# Substitutions in a minibinder against a LeuA allosteric domain

The target is a 2-isopropylmalate synthase LeuA allosteric (dimerisation) domain-containing protein from Actinomycetota.

Target sequence: METLKELEYAGYHFEVADASLELLMRAAAGWTQDYFTLESFSVNVGHRSGSGSRAWNEVAVEVETEATVKVQVGDERLEATGRGNGPVNALDAALRSVLEGWFPQLDRLHLTDFKVRVLETRQGTAAVTRVLIDTTNGERTWTTIGVSENIIEASWQALVDSLVYGILHTPA

Starting binder sequence: SKFSEKSTEEAFEEAEKMLIDFYEKYGDNLTEETLREFLAEVAAKFADRFGGNEFKLFKLKMVLRLIYEEYLAER

Predicted complex (target, then binder):
């Protein structure tokens, strides 16, 4: 049972990605969301060694994550920058900033959990990152997944599914 | 749009039936090889529905793998 063992080591406590499955099945039935179209995103993670000098805290470290998202909503091209303590938070802030005037439902959506699992496959195969995001709108909670060799790309996929599902199922 | 909830429901039923058939066929004898065979069948069945979108097929396979893993954990 070595193959199952590899899966178990990579992600013993799997969560079902119910929202991402629904969106995939809707896509298989011919539906594609048209709330926004991604043009590009970027993430910049800065590490700034603190010049801080509090006597109780010998080291002060500033970590800055900034994300810029360019999207098209309707006929408009929109761009925003967001900040966070990590790439997902920064991307979430940026994406919500460009979408907030168009989808008031987003104010009710809150990310409640974030999990990253790296799946190592057979020798010679590139590692695959899975990102799982739990989201709630106060009445419903759902799980989305992103899958990529790049953790930032996987995070983006899960985040987009999270917001798309939320817009689809949250009354305006 | 000509999309309907009925078409989406049909896609769900098809995926669910494939999972049930897989469980009945392999249940207690799951290996990585048999899971890969199942996922290849799913990819073949859904390829036309995604218009050859390799990313959607891969993502579907990973979701189904997670669902099956959780199902096994419950026993």
């Amino acid at each position: 049972m070595e193959t199952l063992k590899e899966l178990e080591y990579a992600g013993y406590h799997f969560e079902v990605a119910d929202a991402s499955l629904e969106l995939l099945m809707r896509a298989a039935a011919g539906w594609t969301q048209d709330y926004f179209t991604l043009e590009s995103f970027s993430v910049n993670v800065g590490h700034r060694s603190g010049s801080g000098s509090r006597a109780w805290n010998e080291v002060a470290v500033e970590v800055e994550t900034e994300a810029t998202v360019k999207v098209q909503v309707g006929d408009e091209r929109l761009e925003a920058t967001g900040r966070g303590n990590g790439p997902v938070n920064a991307l979430d802030a940026a994406l919500r900033s460009v979408l907030e005037g168009w989808f008031p439902q987003l104010d009710r959506l809150h990310l409640t959990d974030f999990k990253v699992r790296v799946l190592e496959t057979r020798q010679g195969t590139a590692a695959v990152t899975r990102v799982l995001i739990d989201t709630t709108n106060g009445e419903r909670t759902w799980t989305t997944i992103g899958v990529s060799e790049n953790i930032i790309e996987a995070s983006w996929q899960a985040l987009v599914d999270s917001l798309v599902y939320g817009i689809l199922h949250t009354p305006a | 749009s000509k999309f309907s909830e009925k078409s989406t429901e049909e896609a769900f039923e098809e995926a669910e039936k494939m999972l049930i058939d897989f469980y009945e066929k392999y249940g207690d004898n799951l290996t990585e090889e048999t899971l890969r065979e199942f996922l290849a069948e799913v990819a073949a069945k859904f390829a036309d529905r995604f218009g050859g979108n390799e990313f959607k097929l891969f993502k579907l396979k990973m979701v189904l793998r997670l669902i099956y893993e959780e199902y096994l954990a419950e026993r």

All structures and binding effects described here are computed predictions, and none has been measured.

Candidate 1 carries E32H and F50W, both in the binder's second helix. Glu32 has no lasting contact, while Phe50 rests against Leu24, Ala27 and Ala28 of a target helix. Assuming the binder acquires both substitutions, the complex is predicted to be much less stable. No reliable binding arrangement emerges. The larger indole may not fit where the phenyl ring sits, though H32 could also contribute. The starting design remains the parent sequence.

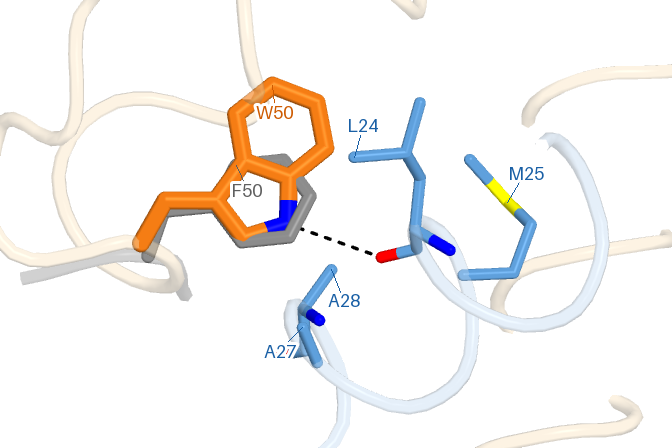
F50W beside target Leu24, Met25, Ala27 and Ala28, with the old side chain gray, the new one orange and target residues blue. The close-ups each come from a single predicted structure, whose polar contacts are dashed; the text counts only contacts that most of the models share.

Candidate 2 combines E9R and Y23W in the first helix, F55I in the third and R75Q at the C-terminus. None of the original residues steadily touches the target. Introduced into the binder, the set gives an improved predicted affinity. Ile55 grazes target Gln157, binder Val63 gains contact with target Ile145, and the other new side chains make no lasting contact. These small differences do not clearly explain the gain. This candidate becomes the parent sequence.

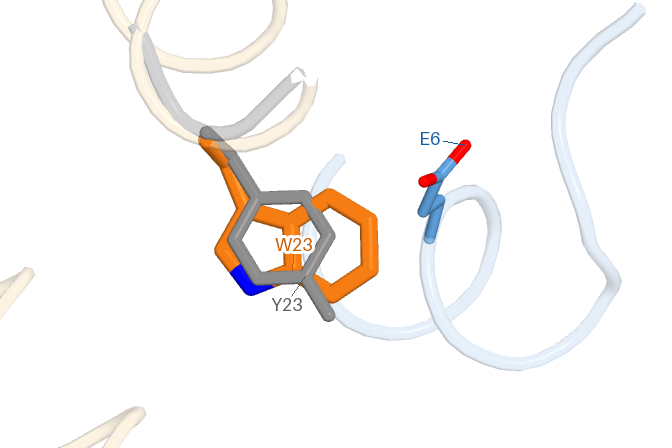
Y23W near target Glu6, with the two binders superimposed.

Candidate 3 makes F46V and F50M in the second helix. Phe46 lies against target Met25 and Ala28, next to the patch covered by Phe50. The mutations severely compromise predicted affinity, and the binder has no dependable placement. Both new side chains are hydrophobic, so greasiness alone seems insufficient: broad, rigid rings probably cover this helix better than a short valine and a flexible methionine. The parent sequence is kept.

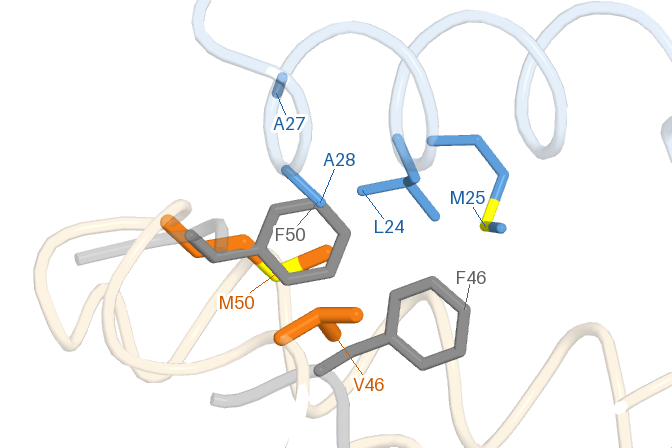
F46V and F50M with target Leu24, Met25, Ala27 and Ala28.

Candidate 4 places I67M and Y71G in the third helix. Ile67 touches His13 and Phe14 in a target loop, and Tyr71 has no steady partner. With these substitutions, the complex is expected to be far less stable. Met67 keeps the loop contacts and reaches target Leu21, while Gly71 only brushes Gly11 and His13. Lost contacts do not account for the result, but glycine may loosen the end of the helix. Neither change is retained.

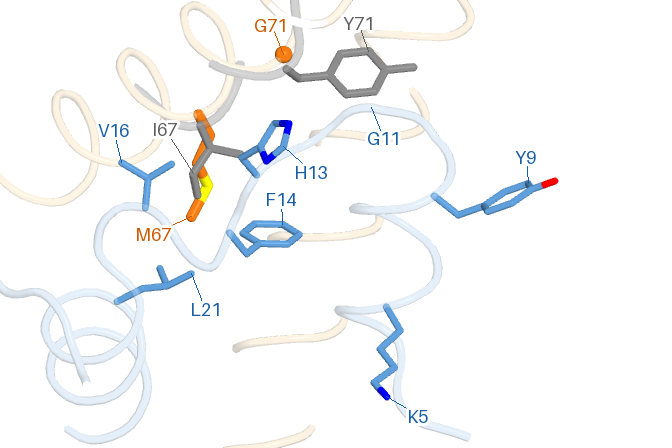
I67M and Y71G near target Gly11, His13, Phe14, Val16 and Leu21.

Candidate 5 introduces T34E in the second helix and Q75R, which restores the original terminal residue. Neither Thr34 nor Gln75 holds a contact with the target. The pair gives a lower computed affinity. The new residues also stay clear of the target, although binder Leu60 loses touch with target Met25. Any effect is presumably indirect, and the parent sequence stands.

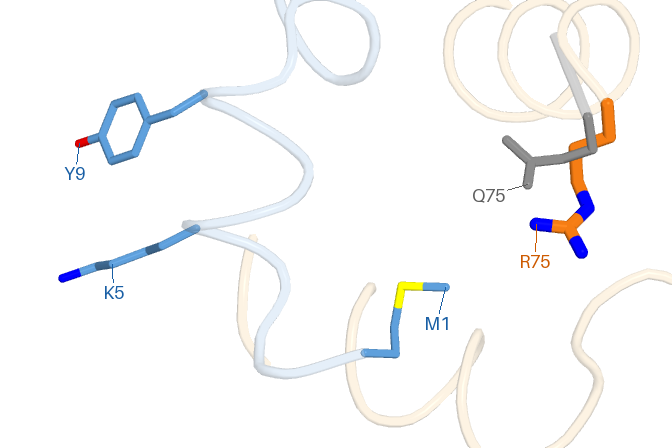
Q75R with target Met1, Lys5 and Tyr9.

Candidate 6 brings together E16Q, F46H and F50I. Glu16, in the first helix, touches target Phe14, and the two phenylalanines cover the target helix from Leu24 to Ala28. The mutations sharply reduce predicted affinity, leaving no trustworthy model of the complex. Histidine is more polar than phenylalanine and isoleucine lacks its flat face, so poorer coverage of that helix is a likelier cause than the mild change at 16. The candidate is dropped.

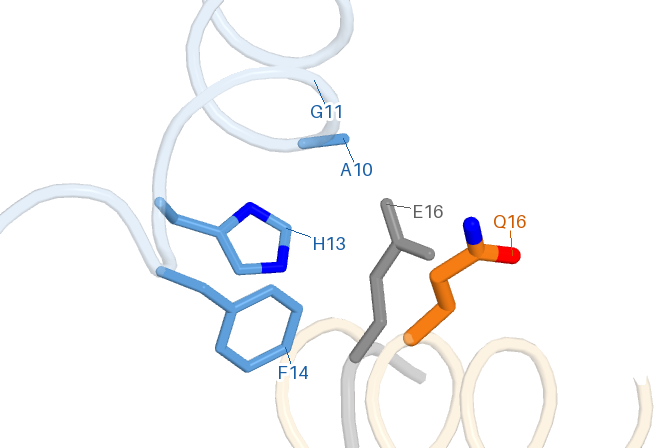
E16Q superimposed near target Ala10, Gly11, His13 and Phe14.

Candidate 7 has F12L and F46L. Phe12, in the first helix, meets target Leu21, Glu22 and Met25, and Phe46 meets Met25 and Ala28. If the binder takes both leucines, the modelled complex is much less stable. Leu12 keeps only Met25, and Leu46 makes no steady contact. Binder Ala15 now touches Met25, but Ala11 leaves it, and the salt bridge from binder Glu5 to target Arg26 disappears. Leucine seems too short at 46, although the two effects cannot be separated. The parent sequence is unchanged.

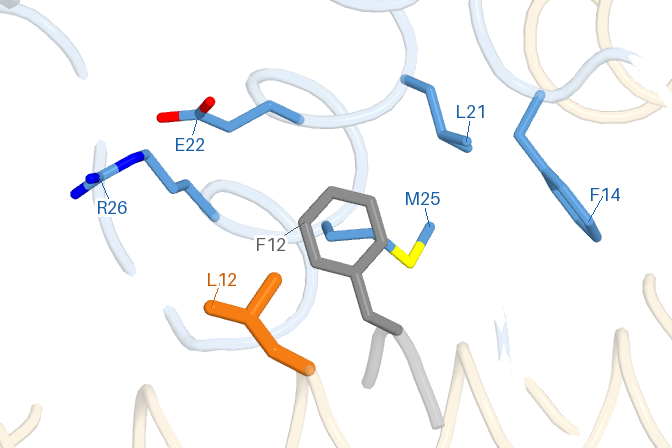
F12L with target Phe14, Leu21, Glu22, Met25 and Arg26.

Candidate 8 contains E16D, E24K, E70L and Q75I. Glu16 and Glu70 touch target Phe14 and Val16 respectively, while Glu24 and Gln75 have no regular partner. Together, the substitutions give a far weaker predicted affinity, with no convincing bound arrangement. The set strips negative charge and shortens one contacting side chain, but no single cause can be identified. It is not carried forward.

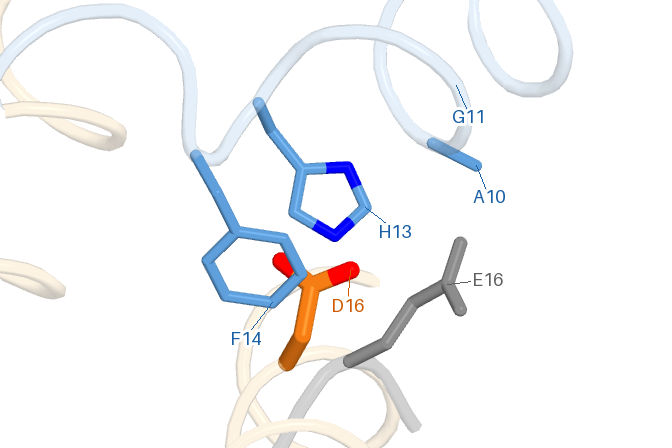
E16D superimposed beside target Ala10, Gly11, His13 and Phe14.

Candidate 9 pairs R36E with V63M. Arg36, in the second helix, sits close to the like-charged target Arg122. Val63, in the third, nestles against target Ala17, Leu21 and Ile145. The mutations compromise predicted affinity. Glu36 has no steady partner, and Met63 adds target Ser20 to the old contacts. Binder Glu70 trades its contact with target Val16 for a salt bridge to Arg117. Since removing a repulsion should help, the longer methionine is the likelier culprit, perhaps by nudging the helix. The parent sequence stays.

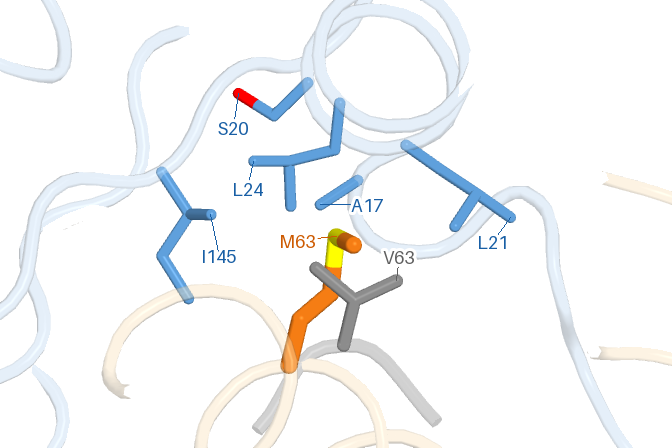
V63M among target Ala17, Ser20, Leu21, Leu24 and Ile145.

Candidate 10 makes E5D, L60F, L64G and E74D. Glu5 forms the salt bridge with target Arg26, and Leu60 contacts target Leu24 and Met25. Leu64 and Glu74 have no lasting contacts. Assuming the binder acquires all four, the complex is predicted to be far less stable. The binder cannot be placed with confidence. A shortened acid, a bulky ring at 60 and a glycine inside the third helix are each plausible liabilities. All are discarded.

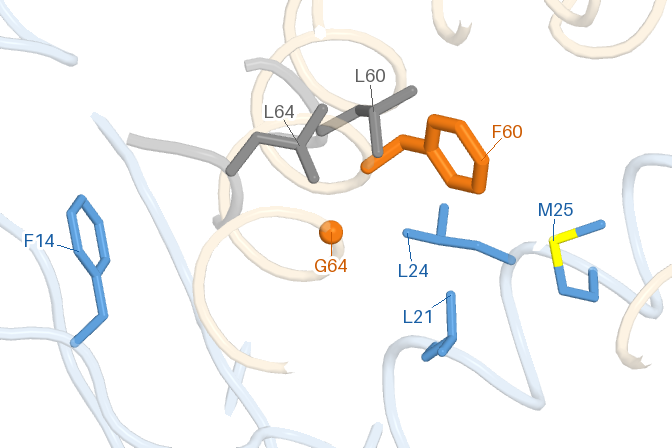
L60F and L64G with target Phe14, Leu21, Leu24 and Met25.

Candidate 11 combines T8V, A11N and R36E. In the first helix, Thr8 touches target Met25 and Arg26, and Ala11 touches Met25. Arg36 again lies near target Arg122. Introduced into the binder, these substitutions raise the predicted affinity. Val8 keeps the threonine's contacts, while Asn11 hydrogen-bonds to the Met25 backbone and reaches Ala28. Glu36 removes the like-charge pairing without finding a partner. Binder Phe3 gains target Arg26, and Leu60 loses Met25. The new hydrogen bond and the charge relief may both help. This becomes the parent sequence.

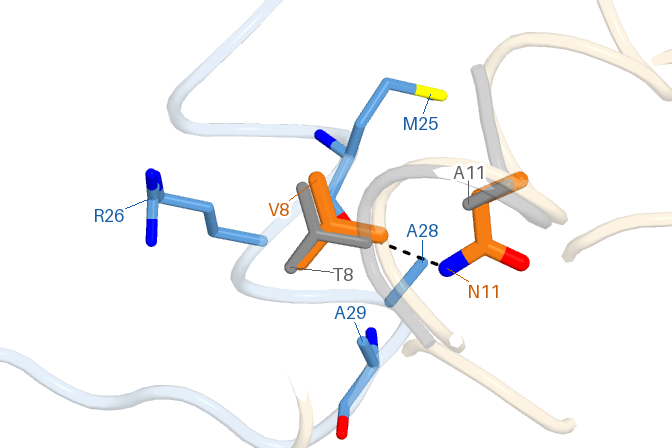
T8V and A11N with target Met25, Arg26, Ala28 and Ala29.

Candidate 12 carries V8W, N11I, F12I and F50I. Val8, Asn11 and Phe12 all gather around target Met25, and Phe50 covers Leu24, Ala27 and Ala28. The mutations greatly weaken predicted binding, and no credible complex is obtained. Isoleucine cannot make the asparagine's side-chain hydrogen bond, and tryptophan may crowd position 8. Every replacement of Phe50 so far has ended this way, though always alongside other changes. The parent sequence is retained.

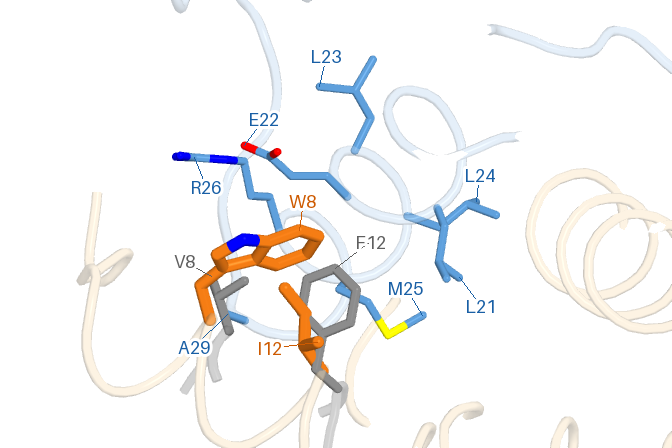
V8W and F12I along the target helix from Leu21 to Ala29.

Candidate 13 introduces L60Y and E69K in the third helix. Leu60 touches target Leu24, and Glu69 forms a salt bridge with Arg130 on a target strand. With both in place, the complex is expected to be much less stable. Tyr60 spreads across target Leu21, Leu24 and Met25, but Lys69 has no partner, and binder Ile67 loses target Val16. The extra contacts probably cannot repay the broken salt bridge, and the ring may itself be too bulky. The candidate is set aside.

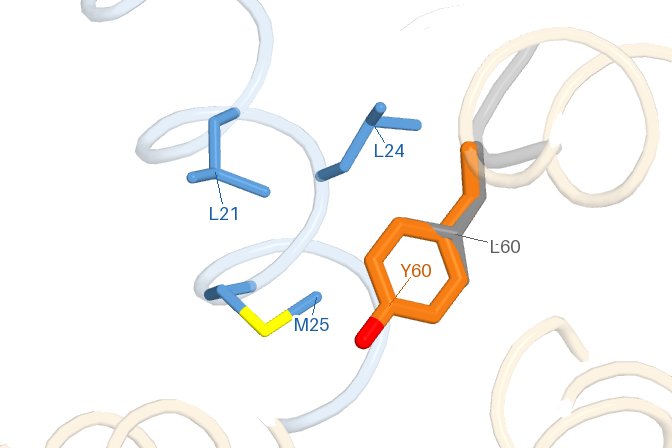
L60Y against target Leu21, Leu24 and Met25.

Candidate 14 makes K56Y and V63K, also in the third helix. Lys56 lies along target Leu24 and Ala27, and Val63 sits against Ala17 and Leu21. The pair gives a much poorer computed affinity, with no well-defined binding position. Burying a lysine's charge on a nonpolar patch is probably costly, though Tyr56 may share the blame. The parent sequence carries on.

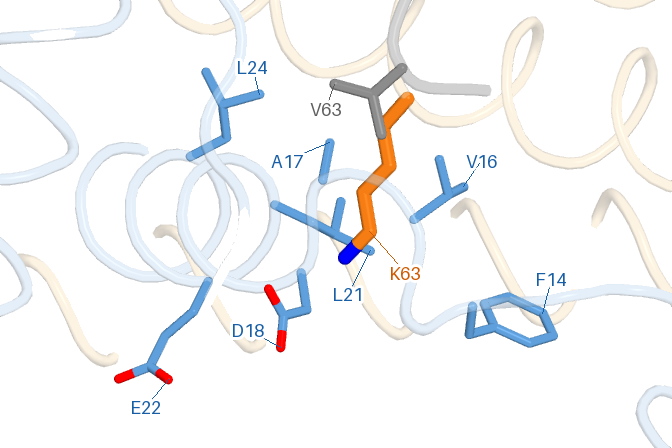
V63K superimposed near target Val16, Ala17, Asp18, Leu21 and Leu24.

Candidate 15 has F12A and E70D. Phe12 contacts target Leu21, Glu22 and Met25, and Glu70 contacts target Val16. The mutations boost predicted affinity. Ala12 touches Met25 and Arg26, while Asp70 keeps Val16 and hydrogen-bonds to His13. The first helix changes partners: Val8 moves from target Met25 to Trp31, Asn11 reaches Ala29, Glu16 reaches Met25, and Phe3 leaves Arg26 and Ala29. Alanine may let this helix settle in a way that leucine and isoleucine do not, but the new hydrogen bond could equally supply the gain. This is the new parent sequence.

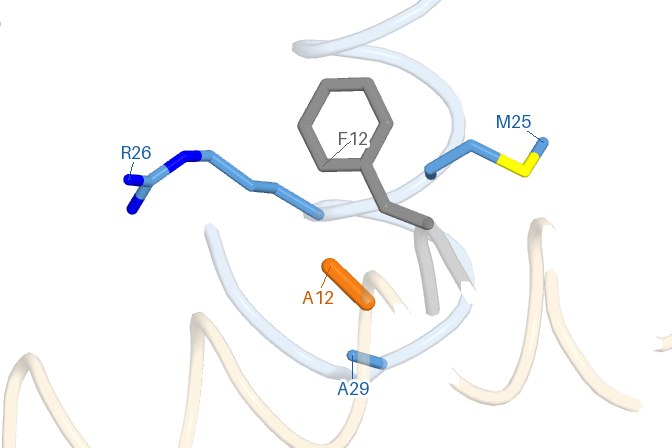
F12A with target Met25, Arg26 and Ala29, the two binders superimposed.

Candidate 16 combines E16M, K56R and E74Y. Glu16 touches target Met25, Lys56 touches Leu24 and Ala27, and Glu74 skims His13. If the binder acquires these substitutions, the modelled complex is less stable. Met16 switches to target Leu7 and Phe14, Arg56 keeps the lysine's contacts, and Tyr74 has none. Binder Ile20, Trp23 and Glu24 lose the contacts they make in the parent sequence with target Leu4, Leu7 and Thr3, respectively. Methionine may displace its neighbors from the target's N-terminal helix. The changes are not kept.

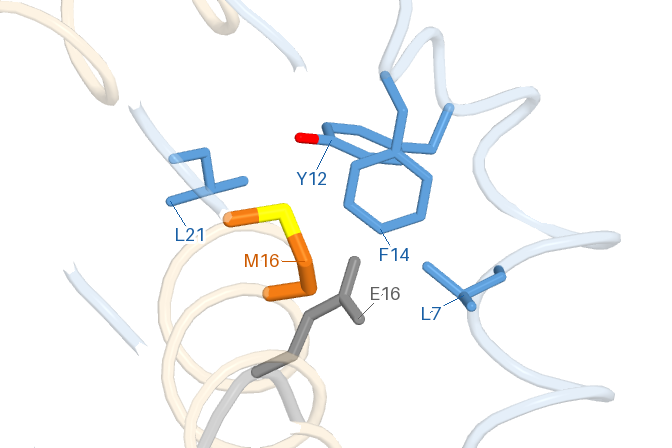
E16M with target Leu7, Tyr12, Phe14 and Leu21, the two binders superimposed.

Candidate 17 makes I67T and E74I. Ile67 leans on target Tyr12 and Phe14, and Glu74 lightly touches His13. The pair gives a far lower predicted affinity. Thr67 keeps only Phe14, Ile74 makes no steady contact, and the binder shifts. Val8 and Asn11 return to target Met25, with Asn11 regaining its backbone hydrogen bond, while contacts with Trp31, Ala29 and Arg26 are lost. A smaller, more polar residue at 67 probably anchors the aromatic loop less well. The parent sequence holds.

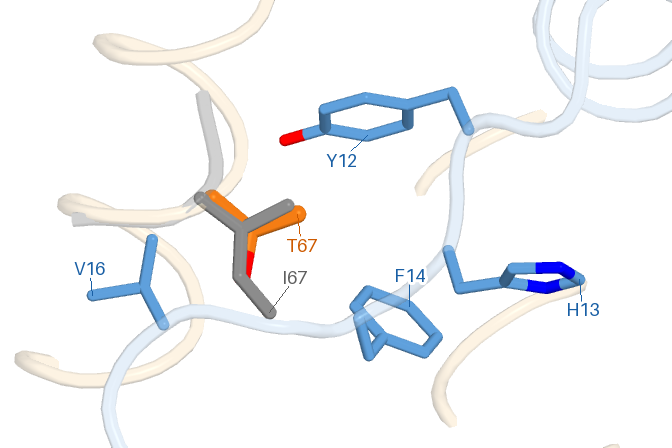
I67T beside target Tyr12, His13, Phe14 and Val16.

Candidate 18 introduces K56N and L66R. Lys56 spans target Leu24 and Ala27, and Leu66 sits against Val16 and Leu132. The mutations strongly compromise predicted affinity. Asn56 reaches only Leu24, and Arg66 gives up the nonpolar contacts and lands near target Arg130. The binder moves, with Ile20 leaving target Thr3 and Leu4, and Trp23 leaving Leu7. Charge repulsion and lost hydrophobic burial are the likely causes. Neither substitution is adopted.

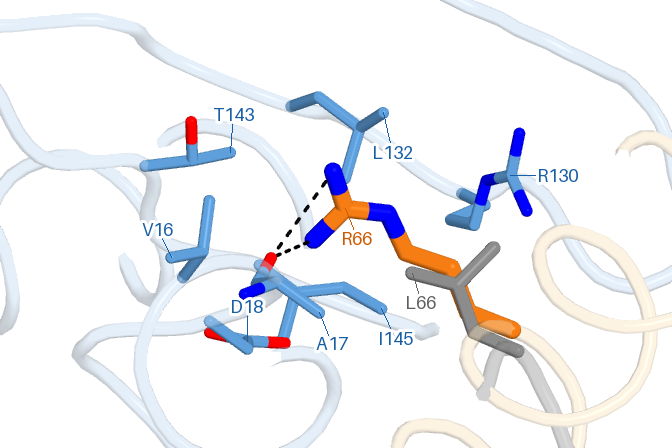
L66R with target Val16, Arg130, Leu132 and Ile145.

The best design is candidate 15, which carries T8V, E9R, A11N, F12A, Y23W, R36E, F55I, E70D and R75Q. It has a confidently modelled interface and is predicted to bind far better than the starting design.

Final binder sequence: SKFSEKSVRENAEEAEKMLIDFWEKYGDNLTEETLEEFLAEVAAKFADRFGGNEIKLFKLKMVLRLIYEDYLAEQ

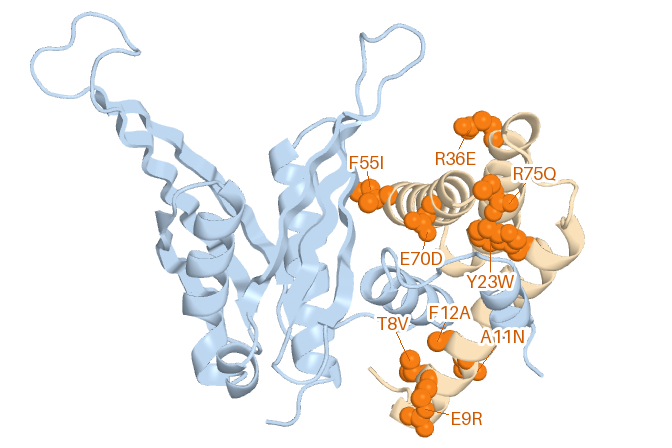
The final complex, with the target pale blue, the binder pale orange and side chains that differ from the start as orange spheres.

For this target, the predictions favor a closely fitted nonpolar core. Binder Phe46 and Phe50 cover the target helix from Leu24 to Ala28, helped by the long side chain of Lys56. Leu60, Val63, Leu66 and Ile67 supply aliphatic side chains for that helix, the Tyr12 to Ala17 loop and Leu132. Phe58, Lys59 and Met62, which were never varied, meet the target's strands, with Lys59 also bonding to the Ile145 backbone and Asp161.

In the binder's first helix, the favored combination has valine at 8, asparagine at 11 and alanine at 12, with Ile20 and Trp23 against the target's N-terminal helix. At the edges, it places Glu5 opposite target Arg26 and Asp70 beside His13.

The predictions disfavor replacing the phenylalanines at 46 and 50, enlarging 60 or 63, putting glycine in the third helix, and placing positive charge at 63 or near target Arg122 and Arg130. Because every candidate changes several residues, these preferences are inferences from combinations.